The design starts as a nanobody of 126 residues, set against 6-carboxy-5,6,7,8-tetrahydropterin synthase from Curtobacterium. Both chains are numbered sequentially, with no antibody numbering scheme.

The target: MKHSLTRSFRFEAAHVLPWHRGKCSRLHGHSYRLEVTITGPLDVNGIVTDFGEIRQIVDAHVVQVLDHTYLNDRFDNPTVELVASWVFETLEPHLRGLTSVRMWETADSSVAVHR

The starting binder: QVQLQESGGGLVQAGGSLTLSCAVSGLIFDDYKMGWFRQAPGKEREFVAAINNKDGSTYYTDSVKGRFTISRDNAKNTVFLQMNSLKPEDTAVYYCAAGFLFVKLPLSSGEAYSYWGQGTQVTVSS

The binder rests mainly on its CDR3 loop. Its F102, V103, K104 and L105 lie along a patch formed by the target's R74, F75, D76 and L82, with backbone hydrogen bonds from F102 and K104. Its F100, S114 and Y115, joined by Y32 from CDR1, meet the target helix that runs through S85, W86, E89, E92 and P93.

Every structure and effect on binding here is a model's plausible guess, and none has been measured. The starting design is the current lead until a step improves on it.

Were the binder to carry Y115→F, how would it fare against the current lead? It is predicted to do far worse. The tyrosine packs on the target's E89, E92 and P93 and hydrogen-bonds to its E92 and R115. Phenylalanine keeps the ring but lacks the hydroxyl, and the model no longer places the binder reliably. Those polar links probably help to hold it, so the tyrosine stays.

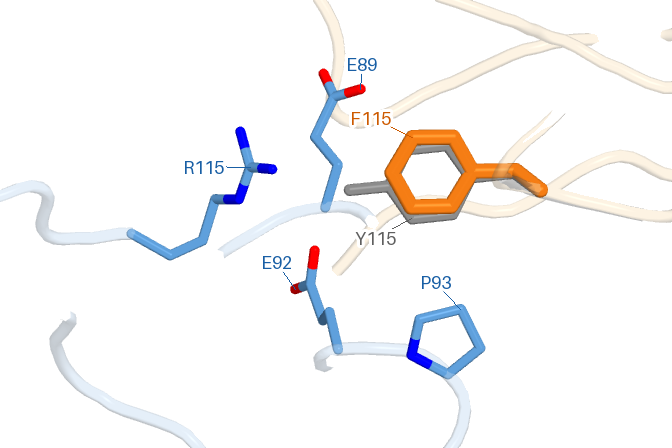
Y115→F overlaid on the lead's pose, with the old side chain gray, the new one orange and the target's E89, E92, P93 and R115 blue. In every panel, a dashed line is a polar contact in that particular model; the text counts only contacts that most of the models share.

Would the binder bind better or worse after L105→I? Worse, the model suggests. Leucine lies against the target's R74, while isoleucine, which branches closer to the backbone, only grazes it. The lost packing may account for the drop, and leucine is kept.

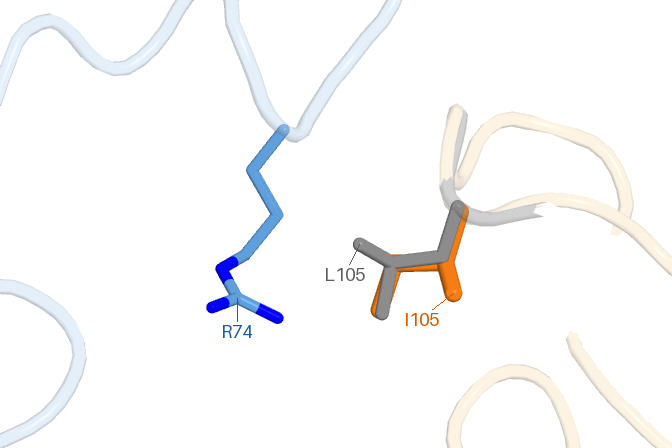
L105→I beside the target's R74.

Is F100→Y together with S114→A an upgrade or a downgrade? A large predicted downgrade. In the lead, F100 packs on the target's S85, W86 and E89, and S114 also touches E89. The variant adds a hydroxyl at one position and removes one at the other, and its pose becomes uncertain. Neither change can be blamed alone, and both are dropped.

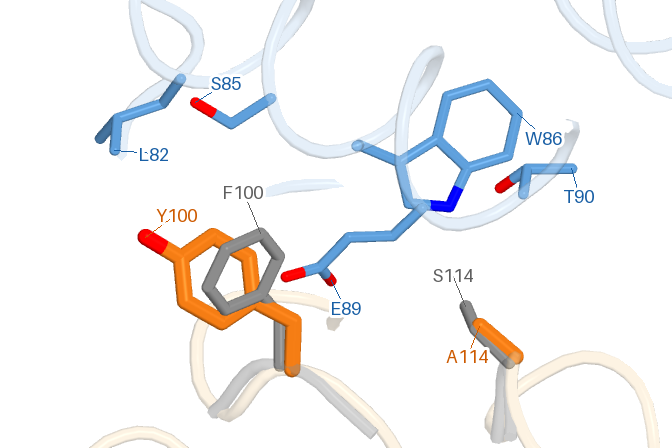
F100→Y and S114→A with the target's L82, S85, W86, E89 and T90.

How would a binder with V103→M compare with the current lead? It is likely to be far worse. The compact valine sits against the target's F75, and with methionine no dependable binding arrangement emerges. A longer, more flexible chain may fit poorly here even though it is also hydrophobic. Valine remains.

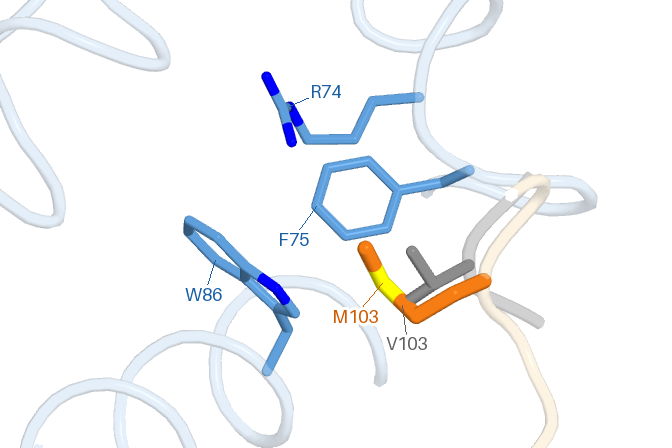
V103→M near the target's R74, F75 and W86.

Would F102→W combined with Y115→F strengthen or weaken binding? The prediction is much weaker binding, with no trustworthy pose. F102 normally packs on the target's F75 and L82 and pairs its backbone with D76. Tryptophan might crowd that spot, but Y115→F is already damaging by itself, so this step says little about the larger ring. The lead is unchanged.

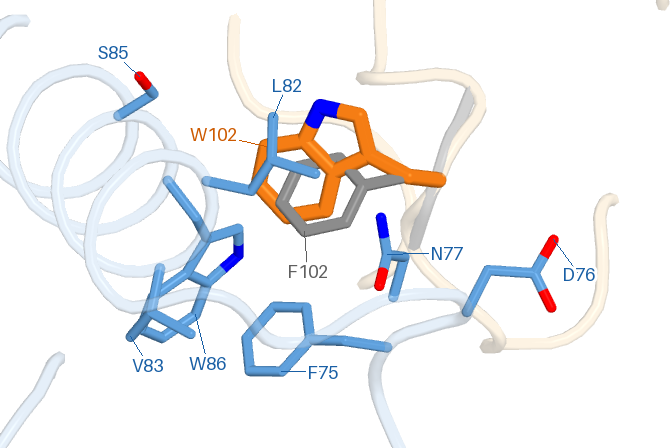
F102→W overlaid on the lead's pose, among target residues including F75, D76, L82 and W86.

For binding to the target, is F102→H a move up or down? Down, as modelled. Histidine preserves the backbone bond to the target's D76 and the packing on L82, but loses F75. A smaller, more polar ring seems to cover this hydrophobic patch less well, and it is not adopted.

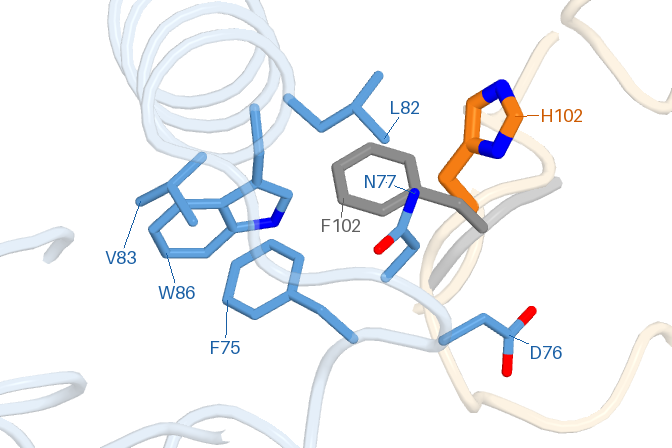
F102→H with the target's F75, D76, L82 and W86.

Were the binder to carry F100→G and S114→N, how would it fare? Likely on par with the current lead. Glycine gives up the packing on the target's S85 and W86 and scarcely reaches E89, while asparagine touches E89 as serine does. Elsewhere, the backbone of the binder's G26 gains a hydrogen bond to the target's R115. That may offset the loss, or the ring at 100 may contribute little. With no net gain, the lead stands.

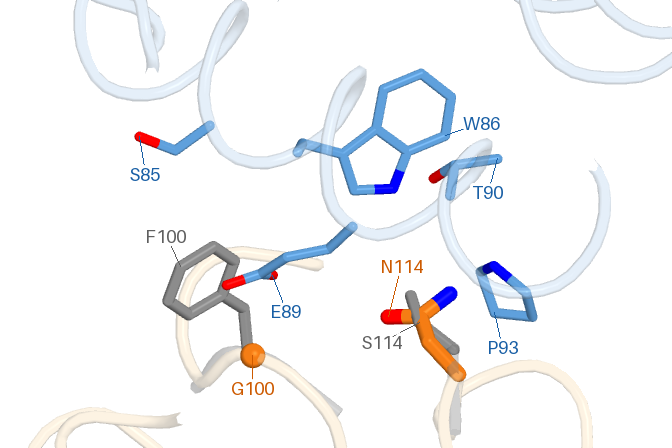
F100→G and S114→N facing the target's S85, W86, E89, T90 and P93.

Would the binder bind better or worse after F100→H and F102→Y? Better, by prediction. H100 makes only glancing contact with the target's E89. Y102 keeps the backbone bond to D76 and the packing on L82, trades F75 for W86, and adds a hydrogen bond to the backbone of W86. The new hydroxyl is a plausible source of the gain, though the changes are not tested separately. Both enter the current lead.

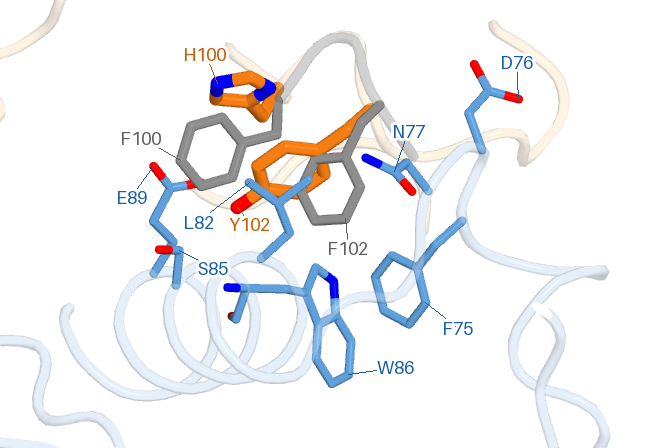
F100→H and F102→Y among target residues including F75, D76, L82, W86 and E89.

Is H100→L an upgrade or a downgrade? A predicted upgrade. Leucine packs on the target's W86 and E89, where histidine hardly makes contact. The binder's neighboring residues adjust too: V103 reaches W86, Y102 gives up its packing there but gains a hydrogen bond to the backbone of the target's L82, and L105 eases away from R74. A medium-sized hydrophobic side chain appears to suit the tryptophan's surface, and L100 is carried forward.

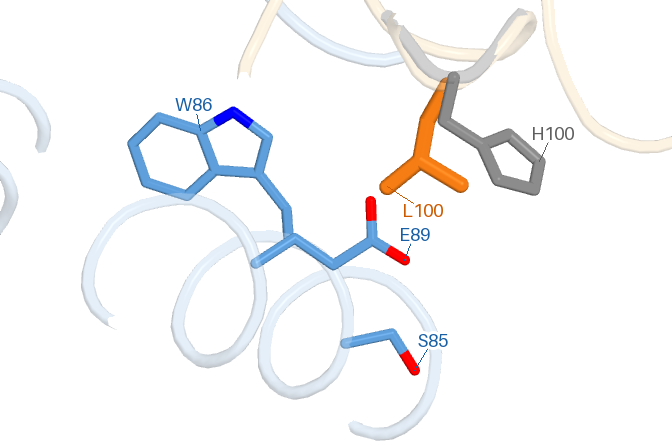
H100→L against the target's S85, W86 and E89.

How would Y32→D fare relative to the current lead? Likely far worse. Tyrosine packs on and hydrogen-bonds to the target's E89, whereas aspartate holds no lasting contact and is presumably repelled by the like charge. The binder's S114 and the backbone of L100 pick up hydrogen bonds to E89, but Y102 loses its bonds to the backbone of the target's L82 and W86. The change is discarded.

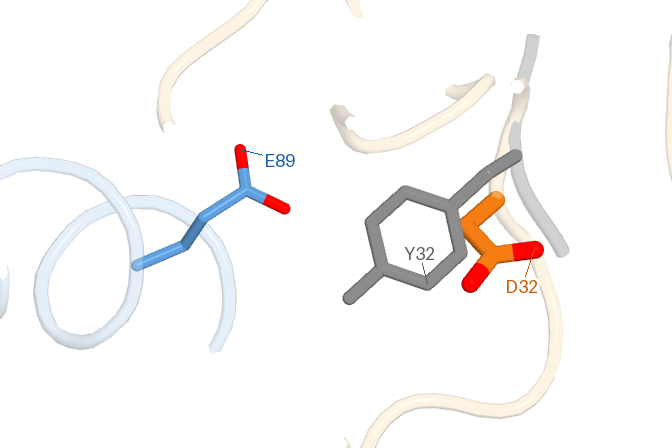
Y32→D and the target's E89.

Would binding be better or worse after G26→N? Neither, it is expected to be similar. Glycine and asparagine both just brush the target's R115, so this CDR1 position seems too peripheral for the swap to matter. Glycine stays.

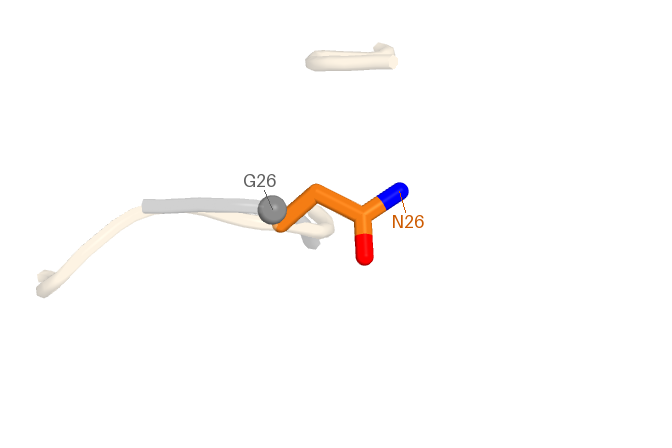
G26→N, with no target residue close enough to be drawn.

Does S114→K make for an upgrade or a downgrade? A large downgrade, the model suggests. Serine packs on the target's E89, and with lysine the binder has no well-defined placement. Opposite charges might be expected to attract, but the long chain may not fit where serine, and earlier asparagine, can sit. The lead keeps S114.

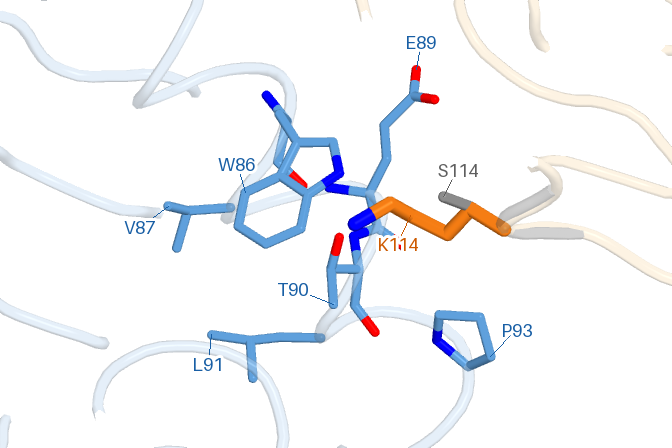
S114→K overlaid on the lead's pose, near target residues including W86, E89, T90 and P93.

Were the binder to carry K104→R, how would it compare? Likely worse than the current lead. Lysine packs along the target's R74, F75 and D76 and hydrogen-bonds to the backbone of N72 and R74. Arginine keeps all of this and adds packing on D73 and a salt bridge to D76. The contacts do not explain the decline, a reminder that extra interactions need not improve a design. Lysine is retained.

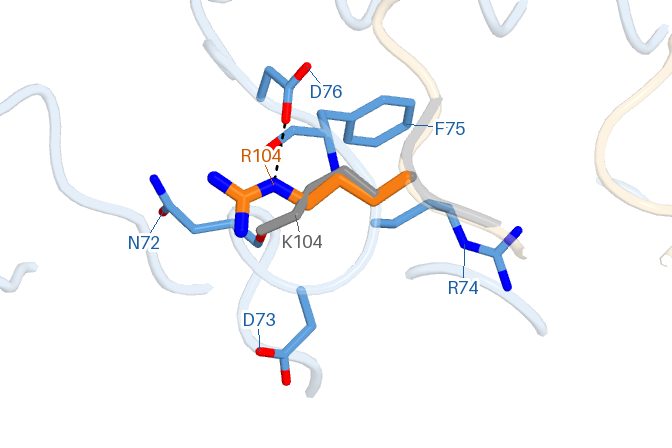
K104→R alongside the target's N72, D73, R74, F75 and D76.

Would the binder hold on better or worse after Y115→N? Worse, going by the prediction. Asparagine is polar but short: it only skims the target's E89 and P93 and loses the tyrosine's hydrogen bonds to the target's E92 and R115. The position seems to need reach as well as polarity, so the lead is left as it is.

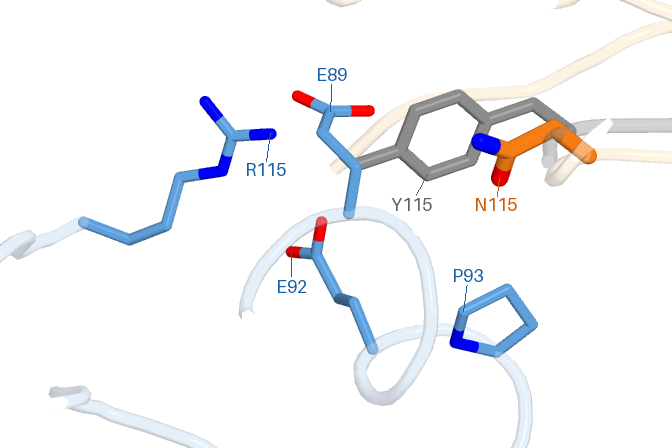
Y115→N with the target's E89, E92, P93 and R115.

Is L105→I paired with Y115→F an upgrade or a downgrade for this lead? A predicted downgrade. This time isoleucine packs on the target's R74, which the lead's leucine now hardly reaches, so isoleucine is not inherently unable to make that contact. F115 keeps the packing on the target's E89, E92 and P93 but forms no hydrogen bonds. The missing hydroxyl is a reasonable suspect, although each change also hurt the starting design alone. Neither is kept.

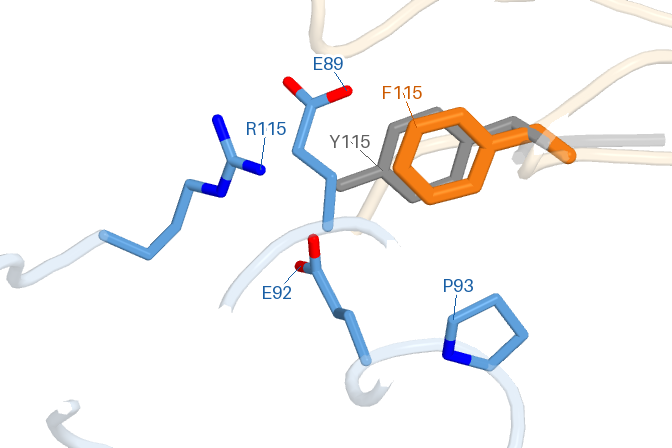
Y115→F beside the target's E89, E92, P93 and R115.

How would the binder fare with K104→G? It is expected to fall far behind the current lead, and the model cannot settle on a pose. Glycine removes the side chain that lies along the target's R74, F75 and D76. It could still form backbone bonds, but probably loosens the loop that presents them. K104 stays.

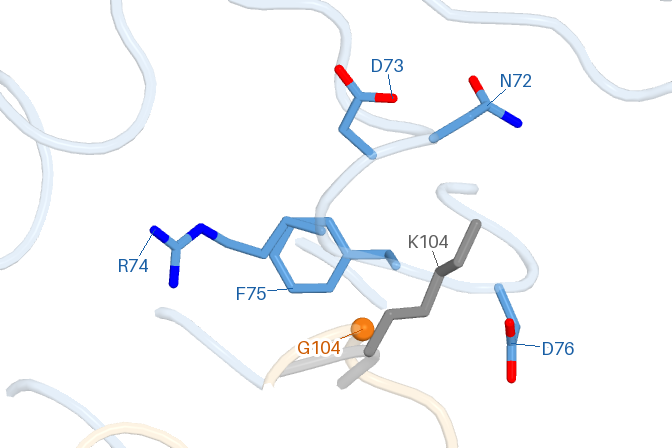
K104→G overlaid on the lead's pose, by the target's N72, D73, R74, F75 and D76.

Would binding improve or suffer after G26→D and Y115→E? It is predicted to suffer badly, leaving no reliable pose. Glutamate replaces a well-packed ring with a negative charge next to the target's E89 and E92. That looks more harmful than aspartate at the outlying position 26, but this step cannot separate them, and both are set aside.

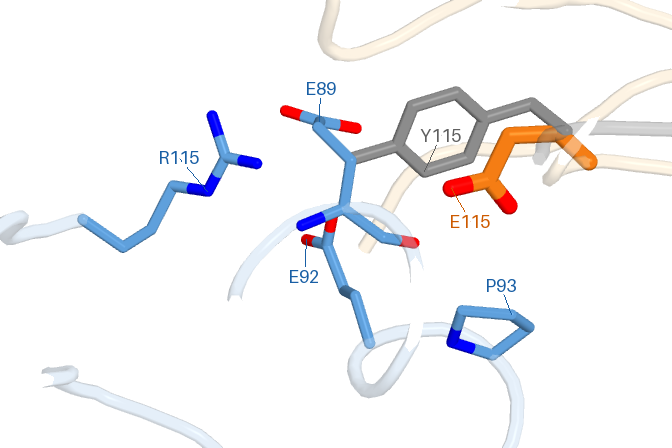
Y115→E near the target's E89, E92, P93 and R115.

For binding to the target, is Y32→R an upgrade or a downgrade? An upgrade, as computed. The tyrosine's packing and hydrogen bond with the target's E89 give way to a salt bridge. Together with the poor showing of aspartate here, this suggests that the position rewards a long, positively charged partner for the glutamate. R32 joins the current lead.

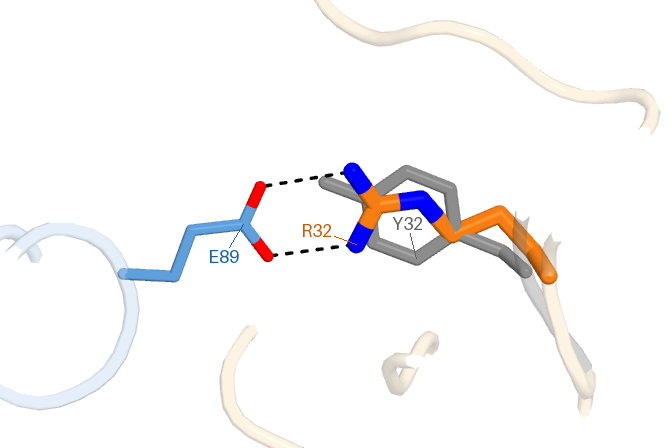
Y32→R and the target's E89.

That makes the best design overall the one carrying Y32→R, F100→L and F102→Y. It is predicted to bind far better than the starting nanobody, and its interface is modelled with confidence.

The final binder: QVQLQESGGGLVQAGGSLTLSCAVSGLIFDDRKMGWFRQAPGKEREFVAAINNKDGSTYYTDSVKGRFTISRDNAKNTVFLQMNSLKPEDTAVYYCAAGLLYVKLPLSSGEAYSYWGQGTQVTVSS

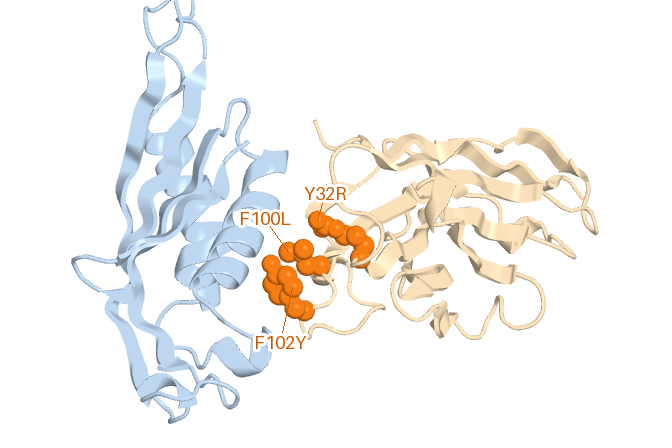
The whole final complex, with the target pale blue, the binder pale orange and the side chains that differ from the start as orange spheres.

What does this target want from a binder? Around its F75, L82 and W86, the predictions favor well-fitted hydrophobic side chains: leucine at binder position 100, compact valine at 103, and tyrosine at 102, whose ring packs on F75 and L82 while it hydrogen-bonds to the backbone of L82. Next to these, they favor keeping the backbone pairing of the binder's 102 and 104 with the target's D76 and R74, with lysine at 104 and leucine at 105.

Along the acidic face of the target's helix, the predictions favor arginine at binder position 32 to pair with E89, a small polar residue such as serine at 114, and tyrosine at 115 to pack on E89, E92 and P93 and hydrogen-bond to E92. They argue against acidic side chains facing those glutamates, long replacements at 103 or 114, arginine or glycine at 104, and giving up the ring or hydroxyl at 115. Positive charge appears to help only where it also fits.